# Minibinder mutations against a YCII-related domain-containing protein

The target was a YCII-related domain-containing protein from Actinomycetes.

Target sequence: MQYLLLICPDPELAPDDSFEKGCEGWTEEMTRRGVLRDATGLRSPAEARTVRVRAGADQDDDDEVSITDGPFTDAKELIGGLCVIDCEDLDEATGIAAAHPSARYGAIEVRPIWDPTTGDRPY

Starting binder sequence: GTLEIVAMFYYVNAEGAEEKIKQLSPDDQKKGRKQLKKAEKAYDAVENADPNDKAAIKKALKAYIKALKKIVKILKQ

Folding the sequences together gives this model.
């Protein structure tokens, strides 16, 4: 099953000297095991835009498009990167995330990716 | 990839470095400004690299990370 790892840095927690090598080592190990599908860093949340489209209030019903600067969440730990992993279950995915060095300097949210072809319900 | 995630972690800790450096000792200001210039040069090299030249991109990203690490160390003691 696939899982999304949402990687969130904490600006108050500075990585130590082992961080870069640790991240590279995790990536090499998870690639060798066939677990890692994708790893992507994101640019600063300050460069984000949030787009919302709502139905118009008038009888003409033109859509209203709202574009605001910044990310859609105001959470303390904003998303700075992501990984897609393939493993057996959520317990394994959580252990894989806990082994990533970034977990010491922020948080990693582990989200199951819904695959409707498995017969699982979304709820 | 992974190097971009690493860079992002150091970048977040180095945010506002130009202003924070002004509040440090004269020796640390000199060191900090040197690393800021190195970070800018490395970032320009990433941005200007041939997208198909993976080795050049990796080299520039590692230089960027190295400069950011030093900035963070100066700011965090």
């Amino acid at each position: 099953m696939q899982y999304l790892l949402l990687i969130c840095p904490d600006p108050e927690l500075a990585p130590d000297d082992s961080f870069e090598k640790g991240c590279e080592g995790w990536t090499e190990e998870m690639t060798r095991r066939g677990v890692l599908r994708d790893a992507t860093g994101l640019r600063s949340p300050a460069e984000a835009r949030t787009v919302r489209v709502r139905a118009g209030a008038d009888q003409d019903d033109d859509d209203e498009v709202s574009i605001t600067d910044g990310p859609f969440t105001d959470a303390k730990e904003l998303i700075g990167g992501l990984c897609v992993i393939d493993c057996e279950d959520l317990d394994e995915a959580t252990g894989i995330a806990a082994a990533h060095p970034s977990a010491r300097y922020g948080a990693i949210e582990v989200r199951p990716i819904w695959d409707p072809t498995t017969g699982d319900r979304p709820y | 990839g992974t190097l971009e995630i690493v860079a992002m972690f150091y970048y977040v800790n180095a945010e506002g470095a130009e202003e924070k450096i002004k509040q440090l000792s004269p020796d640390d200001q000199k060191k900090g400004r040197k690393q800021l210039k190195k970070a800018e040069k490395a970032y320009d090299a990433v941005e200007n690299a041939d997208p198909n030249d993976k080795a050049a991109i990796k080299k520039a990203l590692k230089a960027y990370i190295k400069a950011l690490k030093k900035i963070v160390k100066i700011l965090k003691q």

All structures and binding effects were predicted by computer, not measured.

## 1. Y10Q, K76Y

With Y10Q and K76Y, predicted engagement of the target waned sharply relative to the baseline, the starting binder. Tyr10, in binder helix 1, had rested against target Pro15 and Phe19 and hydrogen-bonded to the Asp16 backbone, while binder Lys76 was peripheral. The mutant could not be placed reliably, but glutamine probably lacked the flat surface that suits those rings.

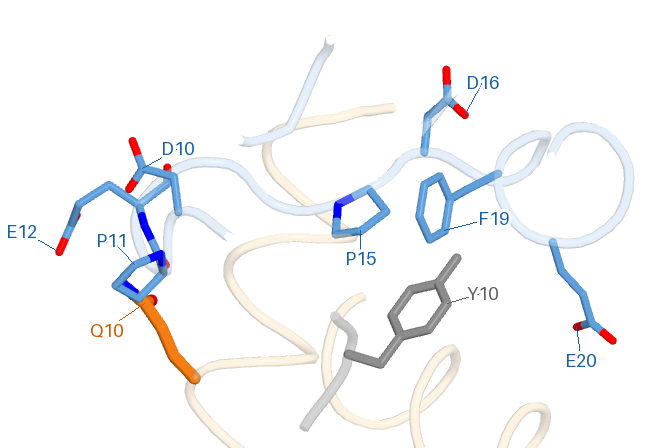
Y10Q overlaid on the baseline pose near target Pro15, Asp16 and Phe19, with the old side chain gray, the new one orange and target residues blue. These views use one predicted model apiece and draw its polar contacts as dashes; a bond that most other predictions lack is treated as absent in the text.

## 2. Y10N, V12I

Y10N and V12I presumably made the binder far inferior to the baseline, leaving its position on the target uncertain. Asparagine again removed the binder's aromatic ring at position 10, and isoleucine added bulk where Val12 had met target Pro9 and Pro11. Either could have been responsible.

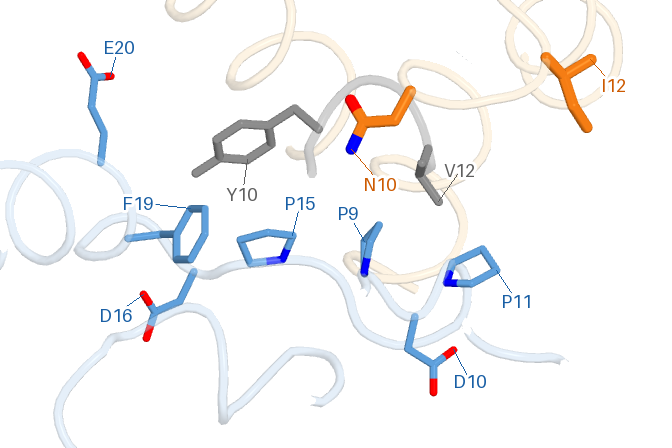
Y10N and V12I overlaid on the baseline pose near target Pro9, Pro11, Pro15 and Phe19.

## 3. L3F, F9L, V72L, K76Y

When L3F, F9L, V72L and K76Y were applied, modelled binding weakened greatly, and no dependable complex emerged. Binder Phe9 had sat among target Ile7, Pro9, Phe19, Ser102 and Tyr105, a largely nonpolar pocket that leucine may have underfilled. The other mutated residues had only grazed the target.

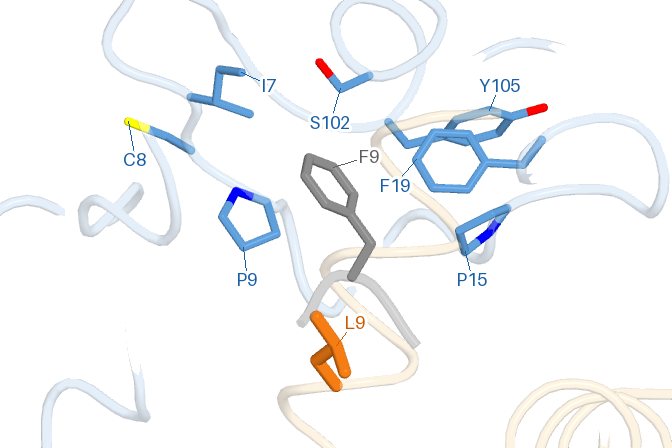
F9L overlaid on the baseline pose among target Ile7, Pro9, Phe19 and Tyr105.

## 4. G1K, L3V, K62M, I65L

With G1K, L3V, K62M and I65L, predicted binding went far down. Lys62, in binder helix 3, had formed salt bridges with target Glu20 and Glu24, which neutral methionine cannot do. The other positions had made marginal contact, so the lost charge was a plausible cause, although the mutant's placement was too uncertain to tell.

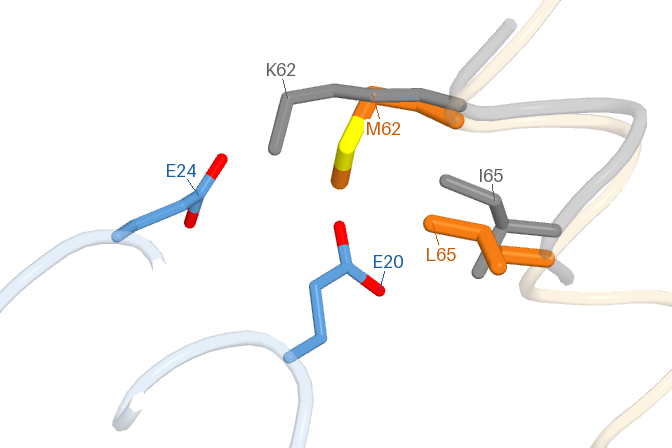
K62M and I65L overlaid on the baseline pose beside target Glu20 and Glu24.

## 5. L3A, F9W, N13D, K69L

Computed engagement by the L3A, F9W, N13D and K69L mutant fell steeply, with no trustworthy pose. Binder Asn13 had hydrogen-bonded to the backbone of target Leu13, and aspartate brought negative charge to an already acidic loop. Leucine could not keep binder Lys69's salt bridge to target Glu20. The effect of the larger ring at position 9 could not be separated from these changes.

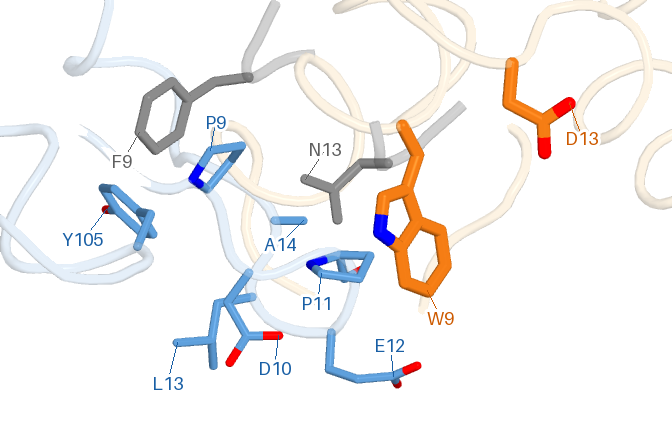
F9W and N13D overlaid on the baseline pose near target Pro9, Asp10, Glu12 and Leu13.

## 6. V6L, K69I

V6L and K69I were predicted to leave the binder well below the baseline, without a settled position. Binder Val6 had fitted against Phe19, Glu20 and Cys23 on a target helix, where the longer leucine may have been crowded. Isoleucine also removed the charge that binder Lys69 had offered Glu20.

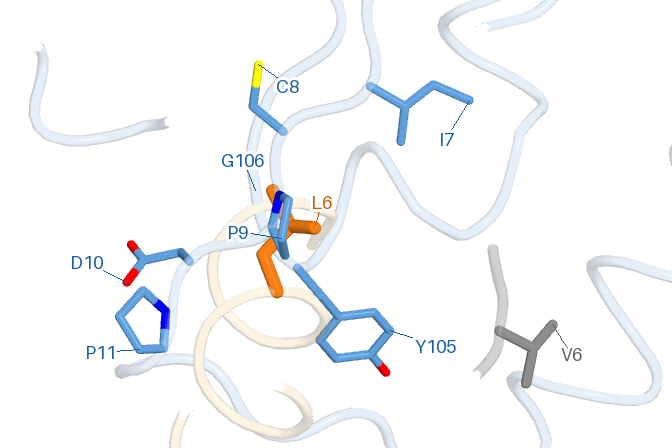
V6L overlaid on the baseline pose, with target Ile7, Pro9 and Tyr105.

## 7. V6A, K76F

When V6A and K76F were applied, expected binding weakened drastically and the pose became unreliable. Binder Lys76 had only brushed target Pro11 and Ala14, whereas alanine at position 6 probably left a gap against target Phe19 and Cys23. Together with the previous mutant, this suggested a preference for valine's size, though neither isolated it.

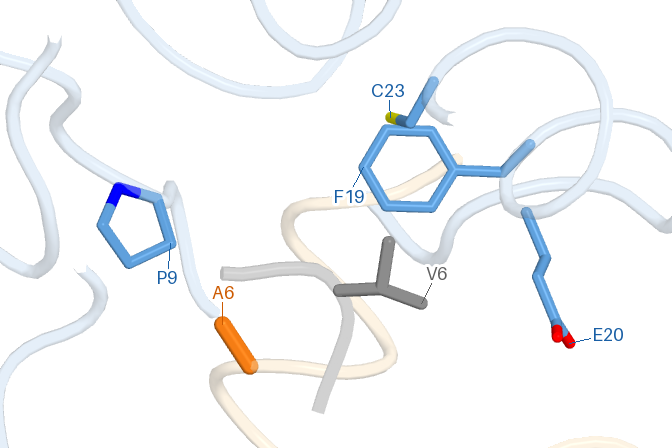
V6A overlaid on the baseline pose near target Phe19, Glu20 and Cys23.

## 8. G1Y, K69Y

Making G1Y and K69Y sent predicted binding far down, again without a credible complex. Binder Gly1 had skimmed target Ala39 to Gly41, and binder Lys69 had paired with target Glu20. Tyrosine's bulk may have fitted poorly at either site.

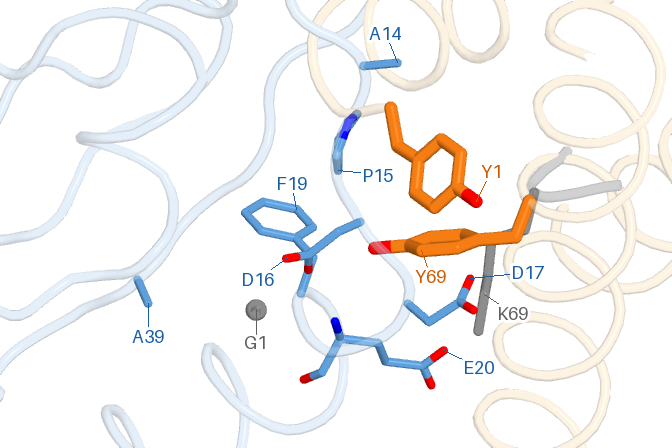
G1Y and K69Y overlaid on the baseline pose, with target Asp17, Glu20 and Ala39.

## 9. N13I, G16N

With N13I and G16N, predicted engagement intensified, and this mutant became the baseline. Binder Ile13 gave up asparagine's hydrogen bond to the target Leu13 backbone but still lay against Pro11 and Ala14, nonpolar residues that plausibly suited it better. Binder position 16 had no consistent target contact before or after, though replacing glycine may have steadied helix 1.

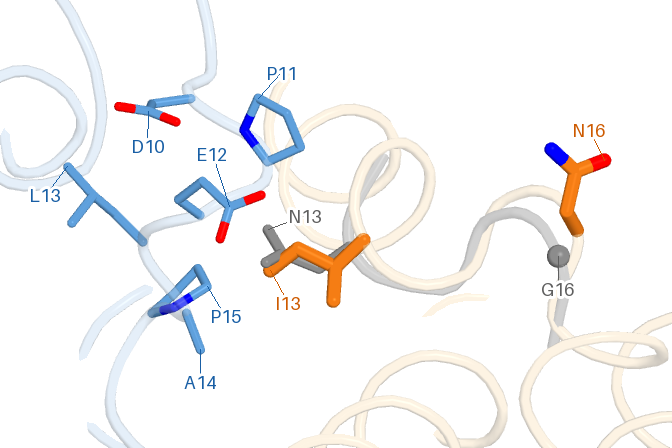
N13I and G16N near target Pro11, Leu13 and Ala14.

## 10. I13N, A55K

I13N and A55K presumably made the binder inferior to the new baseline. The restored Asn13 still touched target Pro11 and Ala14 and hydrogen-bonded to the backbone of Leu13 and Ala14, while binder position 55 remained outside the interface. This suggested that nonpolar contact was worth more here than hydrogen bonds, although A55K could have acted indirectly.

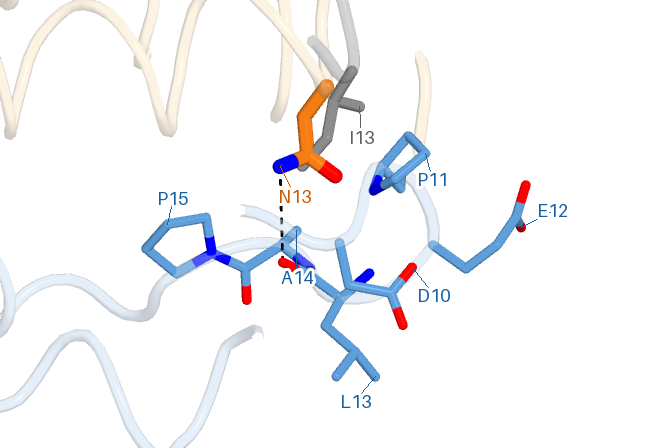
I13N beside target Pro11, Leu13 and Ala14.

## 11. T2F, V6D

When T2F and V6D were applied, modelled binding weakened severely. Binder Thr2 had touched target Cys23 and Glu24 and hydrogen-bonded to Thr27; phenylalanine lost that bond and lay against Thr27 and Ala39. Binder Asp6 put a charge against target Phe19 and Cys23, close to acidic Glu20, which was probably costly. Binder Lys62 also lost its salt bridges, and a new hydrogen bond from binder Tyr10 to Glu20 did not compensate.

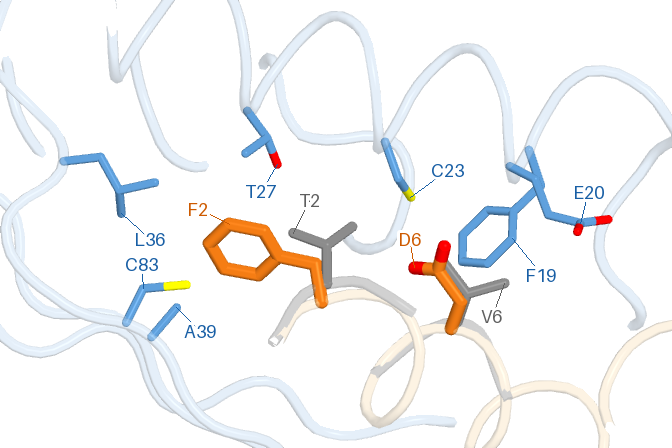
T2F and V6D near target Phe19, Cys23, Thr27 and Ala39.

## 12. M8R, Y10G, Y11I, K76L

With M8R, Y10G, Y11I and K76L, computed binding dropped a long way, and no convincing pose remained. Binder Met8 had leaned on target Arg43 and Gly80, so arginine risked charge repulsion. Glycine removed the ring covering target Pro15 and Phe19 and may have loosened helix 1. Binder Tyr11 had grazed target Ser44, and binder Lys76 had rested on Ala14.

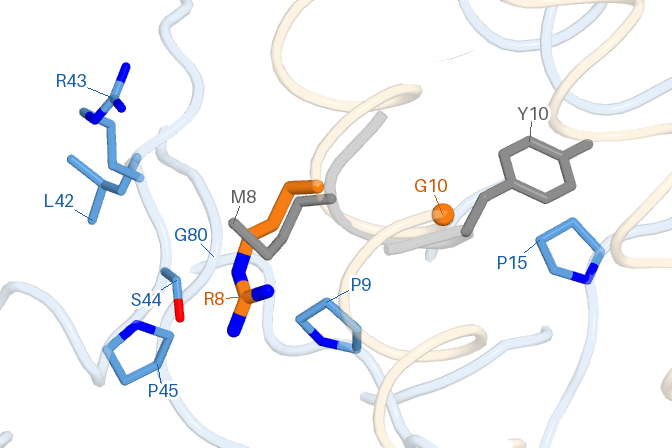
M8R and Y10G near target Pro15, Arg43 and Gly80.

## 13. F9M, I13P, V46A, K62R

Predicted engagement by the F9M, I13P, V46A and K62R mutant waned. Binder Met9 stayed in the pocket but no longer reached target Ile7. Binder Pro13, a poor helix former, kept target Ala14 but lost Pro11, and binder Arg62 paired with Glu24 but not Glu20. Position 46 lay off the interface. These small losses may have added up.

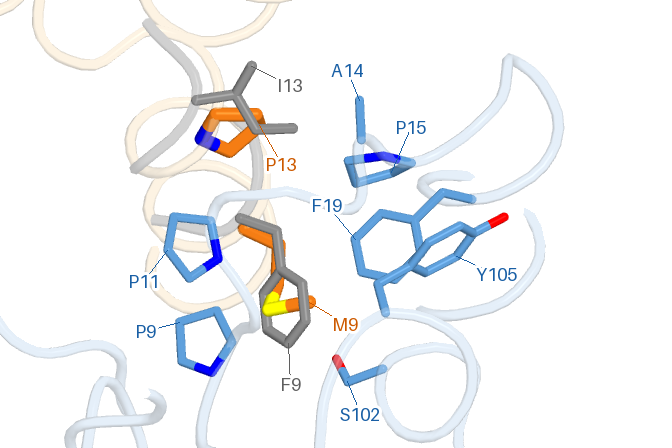
F9M and I13P near target Pro9, Pro11, Ala14 and Phe19.

## 14. E4N, M8Y, V12Q, V72H

E4N, M8Y, V12Q and V72H presumably left the binder far inferior to the baseline, with an unresolved position. Tyrosine was stiffer than binder Met8 beside target Arg43 and Gly80, and glutamine put a polar group where binder Val12 had met target Pro9 and Pro11. Both seemed likelier causes than the changes at peripheral positions 4 and 72.

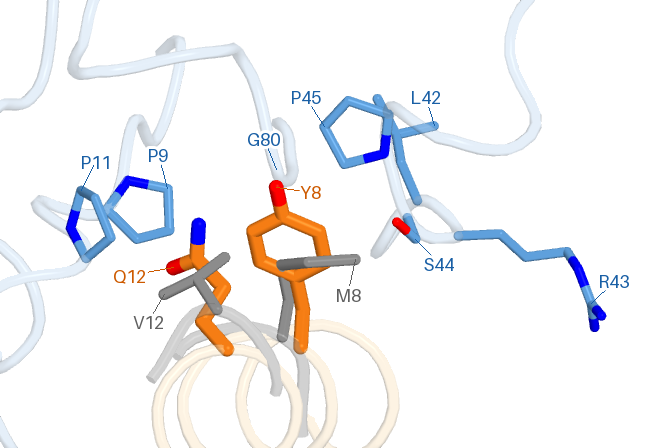
M8Y and V12Q near target Pro9, Pro11, Arg43 and Gly80.

## 15. Y43E, V72D

When Y43E and V72D were applied, expected binding weakened markedly. In binder helix 2, Glu43 replaced tyrosine's hydrogen bond to target Arg43 with a salt bridge. Binder Asp72, like valine, hardly reached target Ala14, but binder Lys73 lost its salt bridge to target Asp17. Extra negative charge near that acidic loop may have outweighed the new pairing.

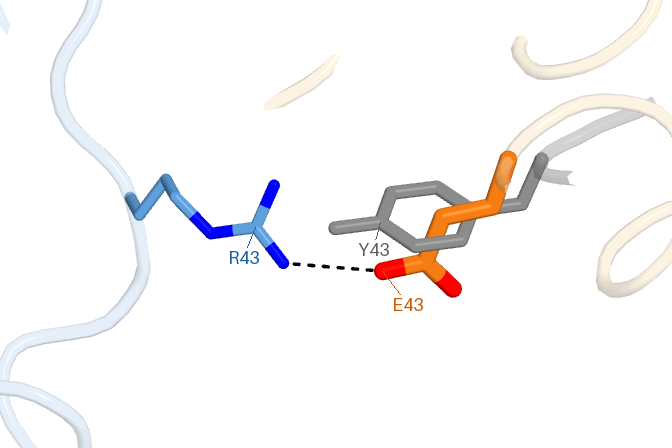
Y43E beside target Arg43.

## 16. I5Y, F9W, I65R, K69Q

With I5Y, F9W, I65R and K69Q, predicted binding went up, and the mutant became the baseline. Binder Ile5 had touched target Ile7 and Thr40; tyrosine instead lay against His100 and hydrogen-bonded to Ser102. Binder Trp9 kept phenylalanine's partners and added target Cys8 and Pro15, apparently filling the pocket more fully.

In helix 3, binder Ile65 had only grazed target Glu20, whereas arginine formed salt bridges with Asp17 and Glu20. Binder Gln69 traded lysine's salt bridge for contact with target Ala14 and hydrogen bonds to Asp17 and the Pro15 backbone. Binder Tyr10 gained a hydrogen bond to Glu20, while binder Tyr43 lost its bond to target Arg43. No mutation could be credited alone, and F9W had also appeared in mutant 5, so context evidently mattered.

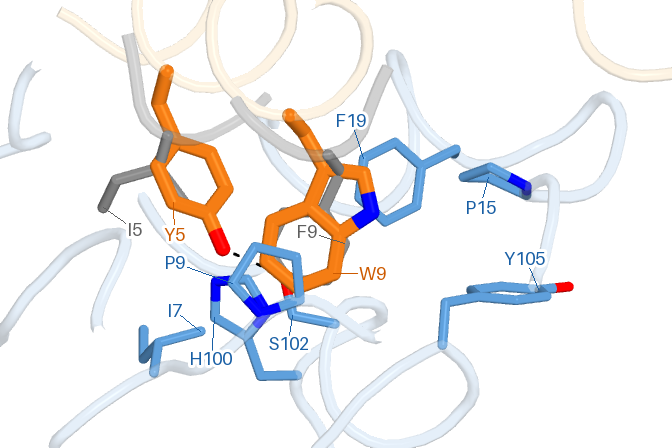
F9W and I5Y among target Ile7, Phe19, His100, Ser102 and Tyr105.

## 17. Y5L, R65K

With Y5L and R65K, modelled engagement fell far below the new baseline, and the pose was unreliable. Leucine lacked the hydroxyl that binder Tyr5 had offered target Ser102. Lysine kept the charge of binder Arg65 but not its broad guanidinium group, which may have been needed to span target Asp17 and Glu20.

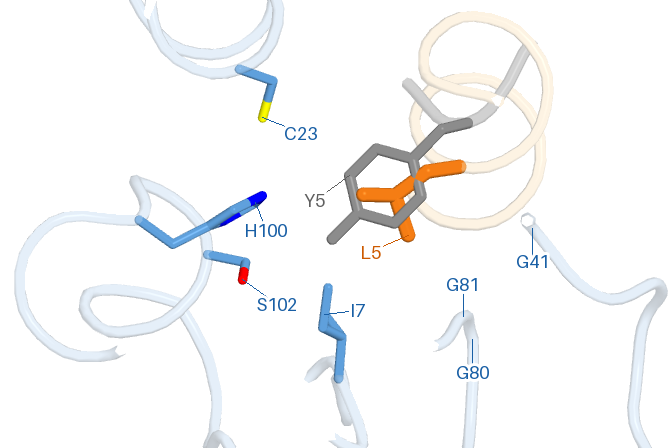
Y5L near target Ile7, His100 and Ser102.

## 18. E15A, L61A, R65K, Q69I

E15A, L61A, R65K and Q69I presumably made the binder much inferior to the baseline, with no secure placement. Binder Glu15 and Leu61 had been marginal. Isoleucine could not reproduce binder Gln69's hydrogen bonds to target Pro15 and Asp17, and lysine again replaced Arg65, so the polar network around Asp17 probably suffered.

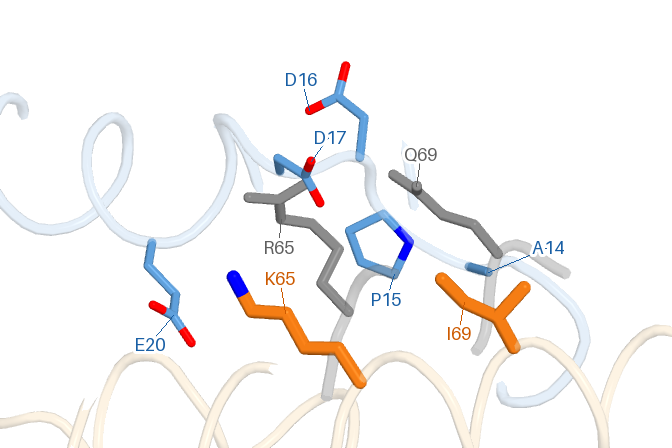
R65K and Q69I near target Pro15, Asp17 and Glu20.

## Final design and target preferences

Mutant 16 was the best overall, carrying I5Y, F9W, N13I, G16N, I65R and K69Q. Its interface was modelled with confidence, and its predicted binding far exceeded that of the starting binder.

Final binder sequence: GTLEYVAMWYYVIAENAEEKIKQLSPDDQKKGRKQLKKAEKAYDAVENADPNDKAAIKKALKAYRKALQKIVKILKQ

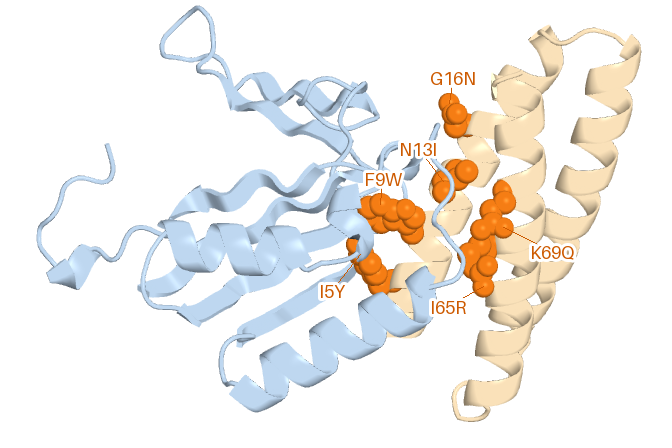
The final complex, with the target pale blue, the binder pale orange and side chains that differ from the start as orange spheres.

The predictions favored aromatic and compact nonpolar side chains along binder helix 1. Trp9 filled the pocket around target Ile7, Pro9, Phe19 and Tyr105, Tyr10 covered Pro15 and Phe19, and Tyr5 reached His100 and Ser102. Val6 fitted the target helix, and Val12 and Ile13 met the target's prolines. At the edge, binder Thr2 hydrogen-bonded to target Thr27.

On binder helix 3, they favored positive charges and hydrogen-bond donors facing the target's acidic residues: Arg65 for Asp17 and Glu20, Gln69 and Lys66 for Asp17, and Lys58 for Glu24.

They disfavored mutants that shrank the rings at binder positions 9 or 10, replaced Val6, placed aspartate at 6, 13 or 72, or exchanged Arg65 for lysine. Because every mutant combined mutations, these preferences remained inferences.